The starting design was a 65-residue helical minibinder that lay across the strands of its target, an Activator of Hsp90 ATPase homolog 1-like protein from Chitinophaga.

Target sequence: MSTPGKTTGHTASQGWEIGVRRTFALSPAAAWETLFSQPILGIWLDNEANIAFQKGDTYTTASGITVTVTSVTEVKVIRMKWQQKGQADTSTLQIRVIPAKDKTTISFHHEWLANGAERESMKTYWTHVLDAIGHTLKG

Starting design: EEEEEEQEEELWDLFDQFLQFLASDDEEEARKVYKKILQKPNSPLLRFIKEEMEEELKKYKEKKQ

The predicted pose of the binder on its target:
Amino acid sequence: MSTPGKTTGHTASQGWEIGVRRTFALSPAAAWETLFSQPILGIWLDNEANIAFQKGDTYTTASGITVTVTSVTEVKVIRMKWQQKGQADTSTLQIRVIPAKDKTTISFHHEWLANGAERESMKTYWTHVLDAIGHTLKG
Amino acid sequence: EEEEEEQEEELWDLFDQFLQFLASDDEEEARKVYKKILQKPNSPLLRFIKEEMEEELKKYKEKKQ
């Protein structure tokens, strides 16, 4: 029975990171629109989000998450700095849409997370977003 | 720097190709991309992508059973 403080669980040179992804019966354009429109946008960012997602855009949610878009290629990839309320360090979120015949894979990658607990929290967070997308398609 | 960013973009694009083939049920082509990625110089991103590809292949085979 290992104690968390004794386990070699650190990530060597990239900090803590996670990736989660899922394939949906959506075109790449529809997947992109779904991610950046309500109601999905309200689930991962803010119900009142007022951001165009252009390079350099910044937005702070009511809960205190600040995002800053560092690069975007429409309907392919967006990267942004991500800073949660009360944290000094900034992580990086990457969202990619990947066409696969008549479907599209939505992929979240979140790196430079502060610790293992945040890694697990963000894994749960982005998995919840993927679940929400799936529910939207069923409805 | 700029050279490092180009290498990372290449790795991400290759990983996208792997995912595209796997989602298209084209395991043979996905495995060719997997081998191509393993030939790239070692890096922290390469190690992460390798682990992600192994997990995706495991999930893919479980769904086929």

All structures and binding effects described here were computed, not measured.

The binder's helix 1 reached the target's K76, Q94, R96, I98, K101 and H109, while helix 3 met its E17, I18 and H109. Both helices touched the target's R21. Each round edited the current lead, the best design up to that point.

Round 1 combined W12->M and Q20->M in helix 1. The binder's W12 had rested on the target's Q94, R96 and H109, while Q20 only grazed I98, P99 and A100. Predicted binding strength shrank sharply. M12 touched only R96, and M20 remained peripheral. Losing the broad indole ring was the likelier cause, though the edits were not separated.

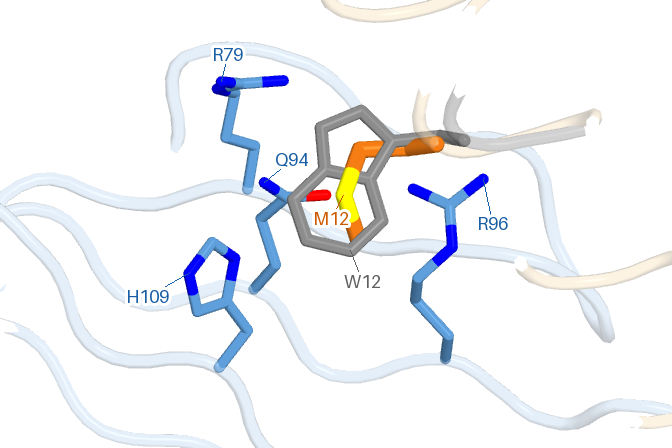
W12->M near the target's Q94, R96 and H109, with the old side chain in gray, the new one in orange and target residues in blue. Only one of the repeated predictions is pictured each time, with dashes for its possible hydrogen bonds; a bond that most other predictions lack is treated as absent in the text.

Round 2 tried F48->L in helix 3, where the phenyl ring lay against the target's E17, I18 and H109. On this prediction, the edit would make binding much weaker. Leucine kept only E17, and the binder's E56 stopped packing against the target's R21. A smaller, branched side chain probably covered this patch less well than a flat ring.

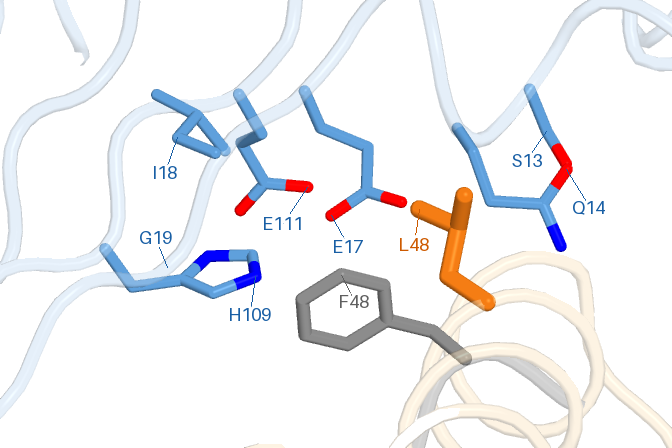
F48->L with the target's E17, I18 and H109.

Round 3 paired D16->N with E52->D. The binder's D16 had formed a salt bridge with the target's R96 and touched I98, and E52 had bridged to R21. The variant's affinity was estimated to be far lower than the current lead's. No reliable bound arrangement emerged. Removing one charge and shortening the reach of another may have disturbed both arginine pairings.

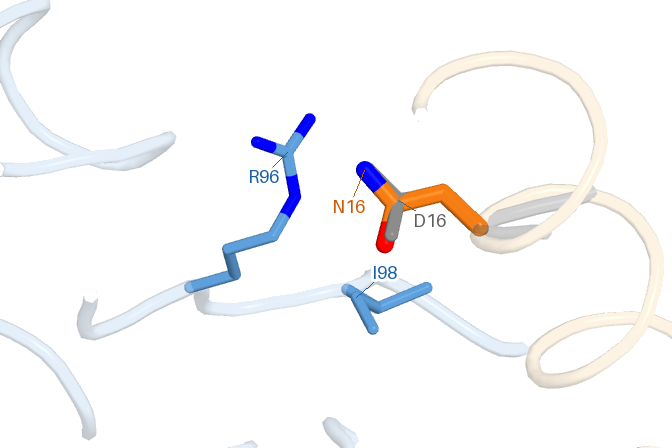
D16->N overlaid on the earlier pose, beside the target's R96 and I98.

Round 4 brought Q20->M together with A23->V. Both helix 1 residues had made only glancing contact, Q20 with the target's I98, P99 and A100, and A23 with T23, A100 and T105. The calculation pointed to improved binding, and both edits entered the lead. M20 settled on A100, and V23 on T23 and A100. Elsewhere, the binder's P44 gained the target's H10 and F48 lost I18. Added nonpolar surface around A100 plausibly helped, but neither edit could be credited alone.

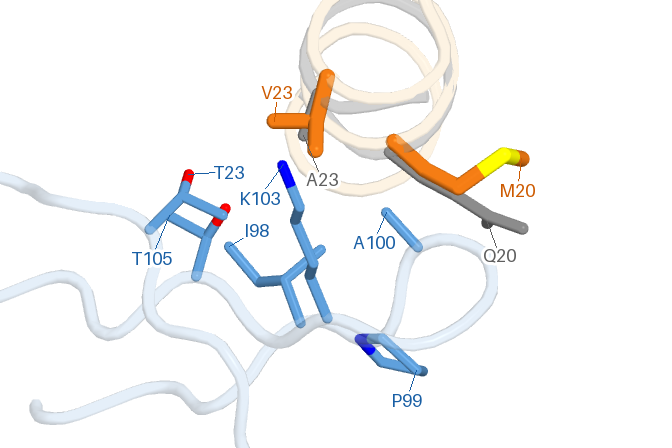
A23->V and Q20->M around the target's T23, P99 and A100.

Round 5 made M20->F, replacing the methionine that sat on the target's A100. Computed binding strength fell steeply. The ring touched both P99 and A100, and the binder's P44 moved from the target's H10 to Q14. These contacts did not explain the loss, although a rigid ring may fit here less easily than methionine.

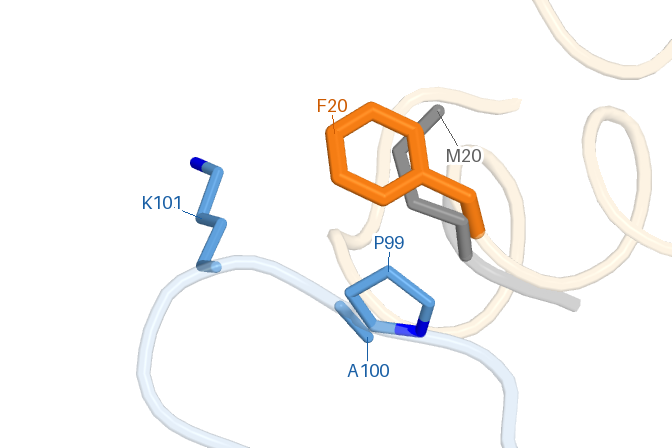
M20->F near the target's P99, A100 and K101.

Round 6 tested D16->Q at the aspartate that paired with the target's R96 and touched I98. The prediction was for much weaker binding. Q16 kept I98 and hydrogen-bonded to the backbone of P99, but the pose shifted. The binder's D13 lost its salt bridges to K76 and R96, and its E8 came close to the target's like-charged E111. The charge at position 16 apparently helped hold helix 1 in register.

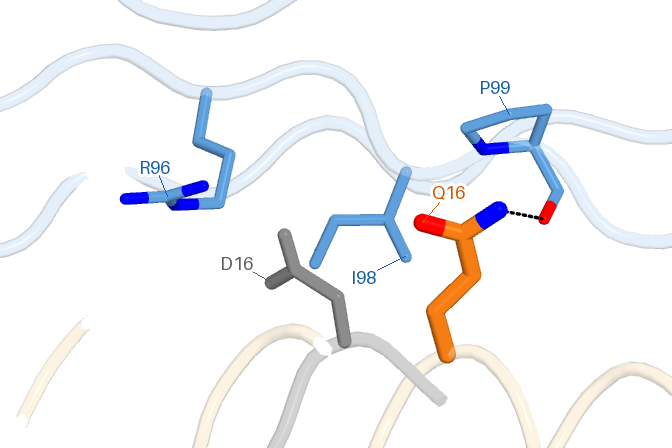
D16->Q with the target's R96, I98 and P99.

Round 7 introduced E56->K in helix 3, where the glutamate formed a salt bridge with the target's R21. Estimated affinity came out far below the current lead's. The binder had no dependable placement, probably because an attraction to R21 had become a repulsion.

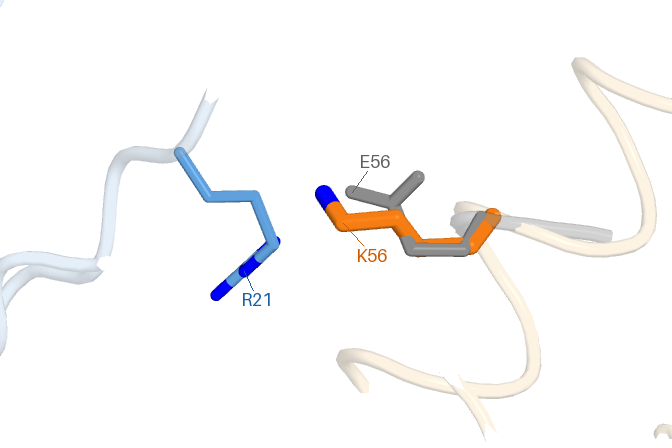
E56->K overlaid on the earlier pose, beside the target's R21.

Round 8 joined W12->E and E52->L. The tryptophan had covered the target's Q94, R96 and H109, and the glutamate had paired with R21. Modelling indicated severely impaired binding. The complex could not be placed with confidence. An aromatic surface and a salt bridge had gone at once, and either loss might have been enough.

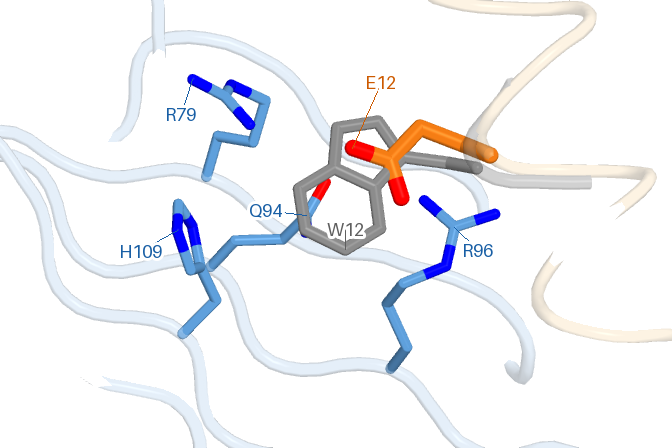
W12->E overlaid on the earlier pose, near the target's Q94, R96 and H109.

Round 9 made S24->N in helix 1, where serine lay against the target's loop residue K101. Predicted binding strength grew, and the edit was carried forward. N24 touched A100 as well as K101, while the binder's F48 regained the target's I18 and P44 left H10. The somewhat larger polar side chain seemed to fill this edge of the site better.

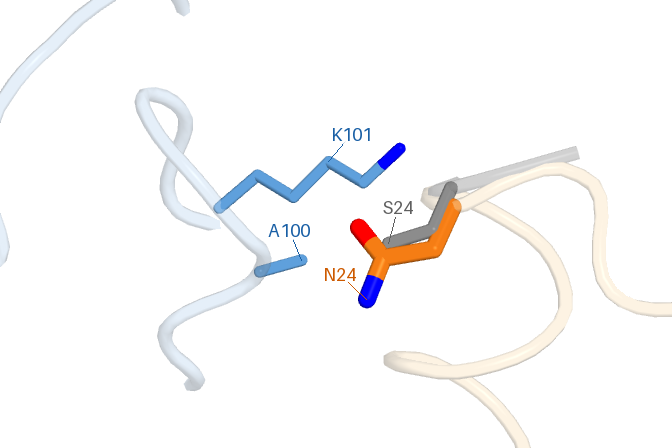
S24->N beside the target's A100 and K101.

Round 10 combined E1->M with V23->Y. The binder's E1, in a loop, had no lasting target contact, whereas V23 sat on the target's T23 and A100. By this prediction, the pair would weaken binding greatly. No trustworthy pose was found. Tyrosine crowding a space suited to valine was the more plausible cause, though it was not tested alone.

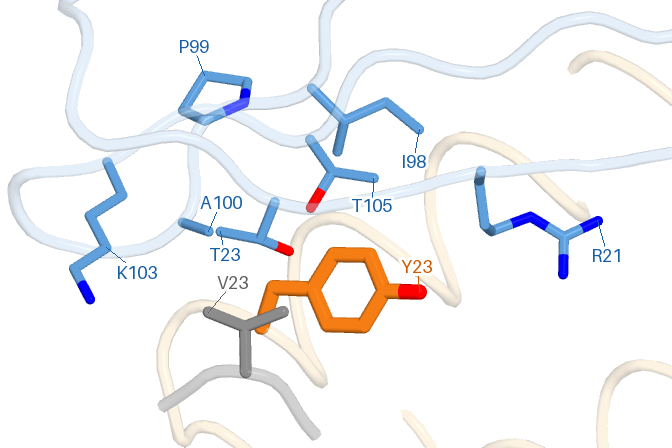
V23->Y among the target's T23, A100, K103 and T105.

Round 11 tried W12->Y with N24->S. W12 had lain over the target's Q94, R96 and H109, and N24 against A100 and K101. Affinity was estimated to be much lower than the current lead's. Y12 hydrogen-bonded to H109 and E111 but no longer covered R96, and S24 made a backbone hydrogen bond to K101 while losing A100. The new bonds apparently did not repay the lost packing, but undoing round 9 left tyrosine's share uncertain.

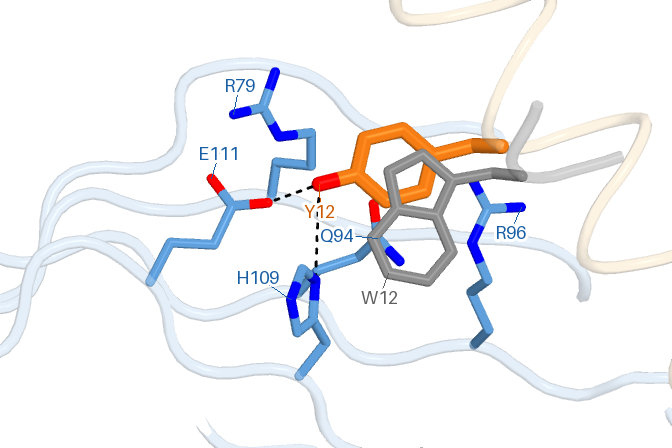
W12->Y with the target's Q94, R96, H109 and E111.

Round 12 took E52->D alone, shortening a partner of the target's R21. The computed result was heavily impaired binding. D52 still formed the salt bridge, but the pose shifted and the binder's E9 lost its bridge to the target's R96. This suggested that glutamate's reach mattered as well as its charge.

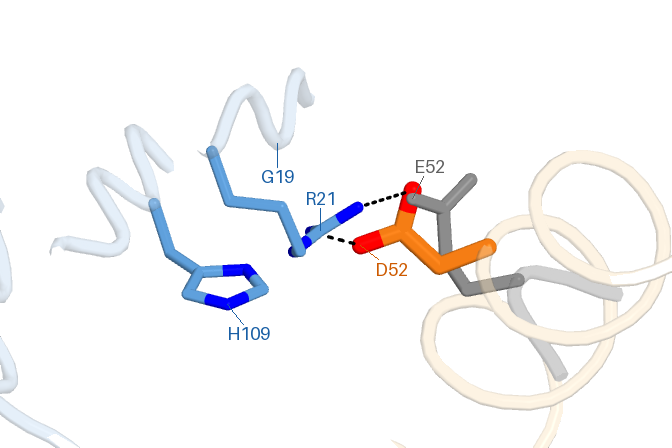
E52->D near the target's G19, R21 and H109.

Round 13 put F48->L and E52->D together, at the helix 3 residues that met the target's E17, I18 and H109 and its R21, respectively. Predicted binding strength dropped a long way. L48 kept E17 and H109 but not I18, D52 still paired with R21, and the binder's N24 gained a hydrogen bond to the K101 backbone. Each edit had been costly alone, and neither appeared to compensate for the other.

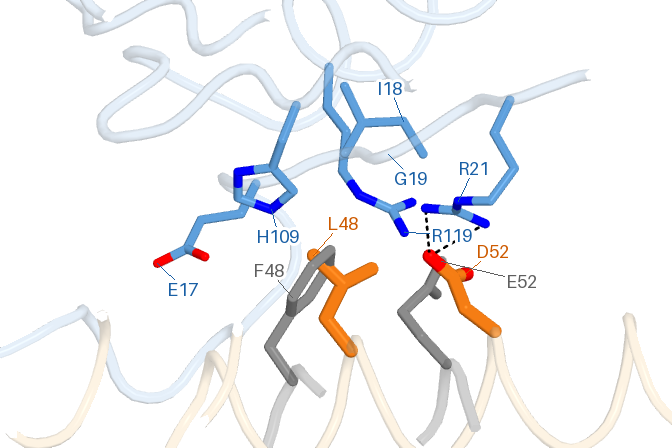
F48->L and E52->D with the target's E17, I18, R21 and H109.

Round 14 placed E52->Y at the same salt bridge to the target's R21. On this prediction, binding would be far weaker. The binder's position became uncertain. Tyrosine can stack against arginine, but here it seemed a poor substitute for a well-placed carboxylate.

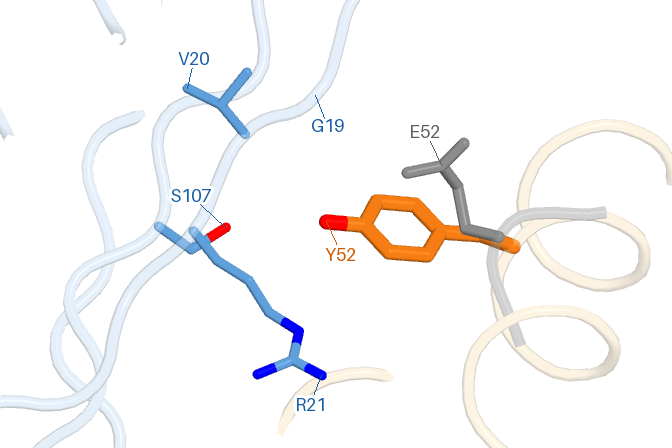
E52->Y beside the target's G19, V20 and R21.

Round 15 made L19->I in helix 1, where leucine leaned on the target's R21. Estimated affinity was close to that of the current lead, which stayed in place. I19 kept R21 and added I98 and T105, and the binder's V23 reached the target's K103. The position seemed to accept either aliphatic shape, with no evident gain from the extra contacts.

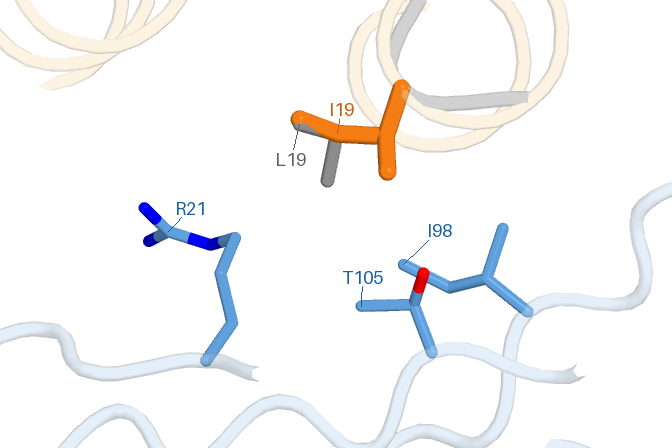
L19->I with the target's R21, I98 and T105.

Round 16 tried P44->R in helix 3, where proline only brushed the target's S13 and Q14. Modelling indicated improved binding, and R44 joined the lead. The arginine lay against Q14 and W112 and formed salt bridges with E17 and E111. Its length and positive charge probably let it engage an acidic patch that proline could not.

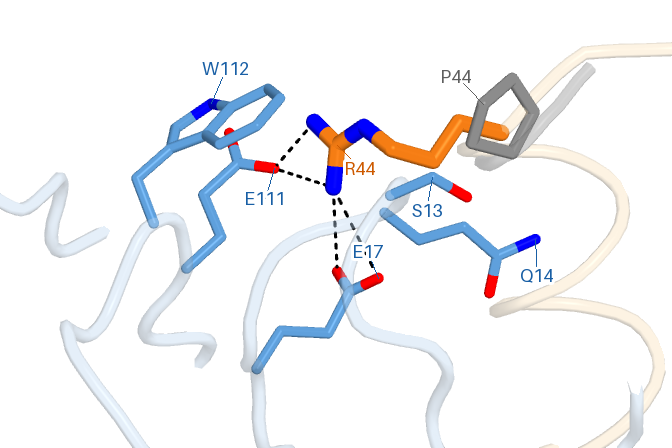
P44->R among the target's Q14, E17, E111 and W112.

Round 17 tested D16->R at the aspartate that met the target's R96 and I98. Predicted binding strength shrank drastically. No convincing complex formed, most likely because a bulky positive side chain now faced R96.

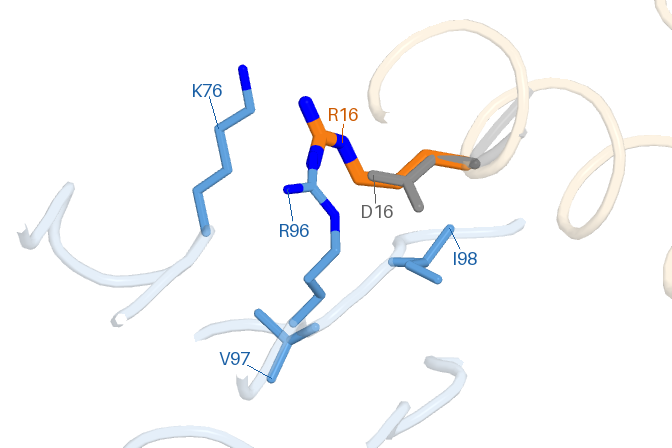
D16->R overlaid on the earlier pose, near the target's K76, R96 and I98.

Round 18 paired M20->N with F48->H. M20 had rested on the target's A100, and F48 on E17, I18 and H109. The pair was predicted to make binding much weaker. N20 kept A100 and hydrogen-bonded to the P99 backbone, while H48 hydrogen-bonded to H109 but lost I18. The binder's V23 also lost the target's T23, and N24 lost A100. Trading nonpolar packing for hydrogen bonds seemed unfavorable, though the cost could not be divided between the edits.

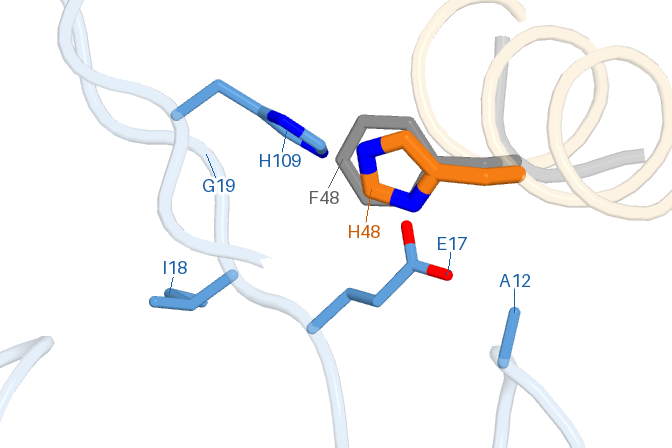
F48->H with the target's E17, I18 and H109.

Round 19 made E9->D in helix 1, where glutamate bridged to the target's R79 and R96. Affinity was estimated to be about the same as the current lead's, and the edit was not kept. D9 held only R79. The bridge to R96 may have been dispensable because the binder's D13 and D16 also paired with that arginine.

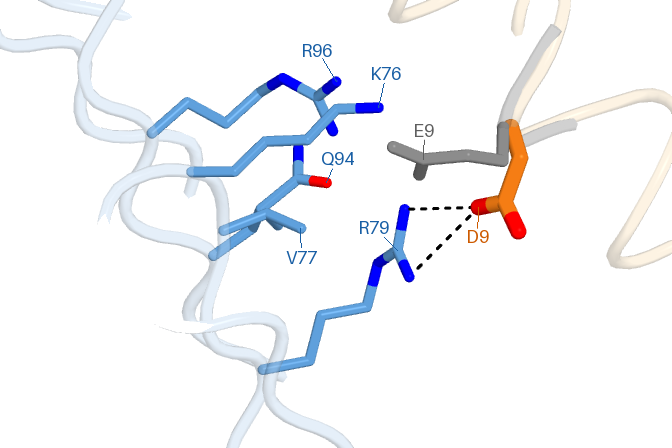
E9->D near the target's K76, R79 and R96.

The best design overall came from round 16 and carried Q20->M, A23->V, S24->N and P44->R. It was predicted to bind far better than the starting design, with a confidently modelled interface.

Best design: EEEEEEQEEELWDLFDQFLMFLVNDDEEEARKVYKKILQKPNSRLLRFIKEEMEEELKKYKEKKQ

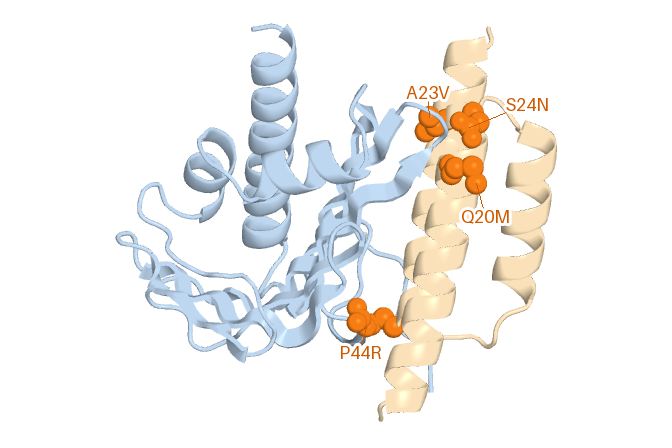
The whole final complex, with the target in pale blue, the binder in pale orange and side chains that differ from the start as orange spheres.

The predictions favored a binder that matched the target's charges patch by patch. D16 faced the target's R96, supported by D13, which also reached K76 but was never edited. E52 and E56 paired with the target's R21, and position 52 needed glutamate's length as well as its charge. The target's E17 and E111 called for the opposite, a long positive side chain such as R44.

Among these salt bridges, the predictions favored broad aromatic rings: W12 over the target's Q94, R96 and H109, and F48 over E17, I18 and H109. Around the target's A100 and K101, they favored the moderately sized M20, V23 and N24. Binder position 9 tolerated either acid, and position 19 either leucine or isoleucine.

The predictions argued against neutralizing or reversing the acids at binder positions 16, 52 and 56, shrinking the rings at 12 and 48, or placing an aromatic at 20 and probably at 23. Variants that gave up packing or a salt bridge for new hydrogen bonds were consistently predicted to bind worse.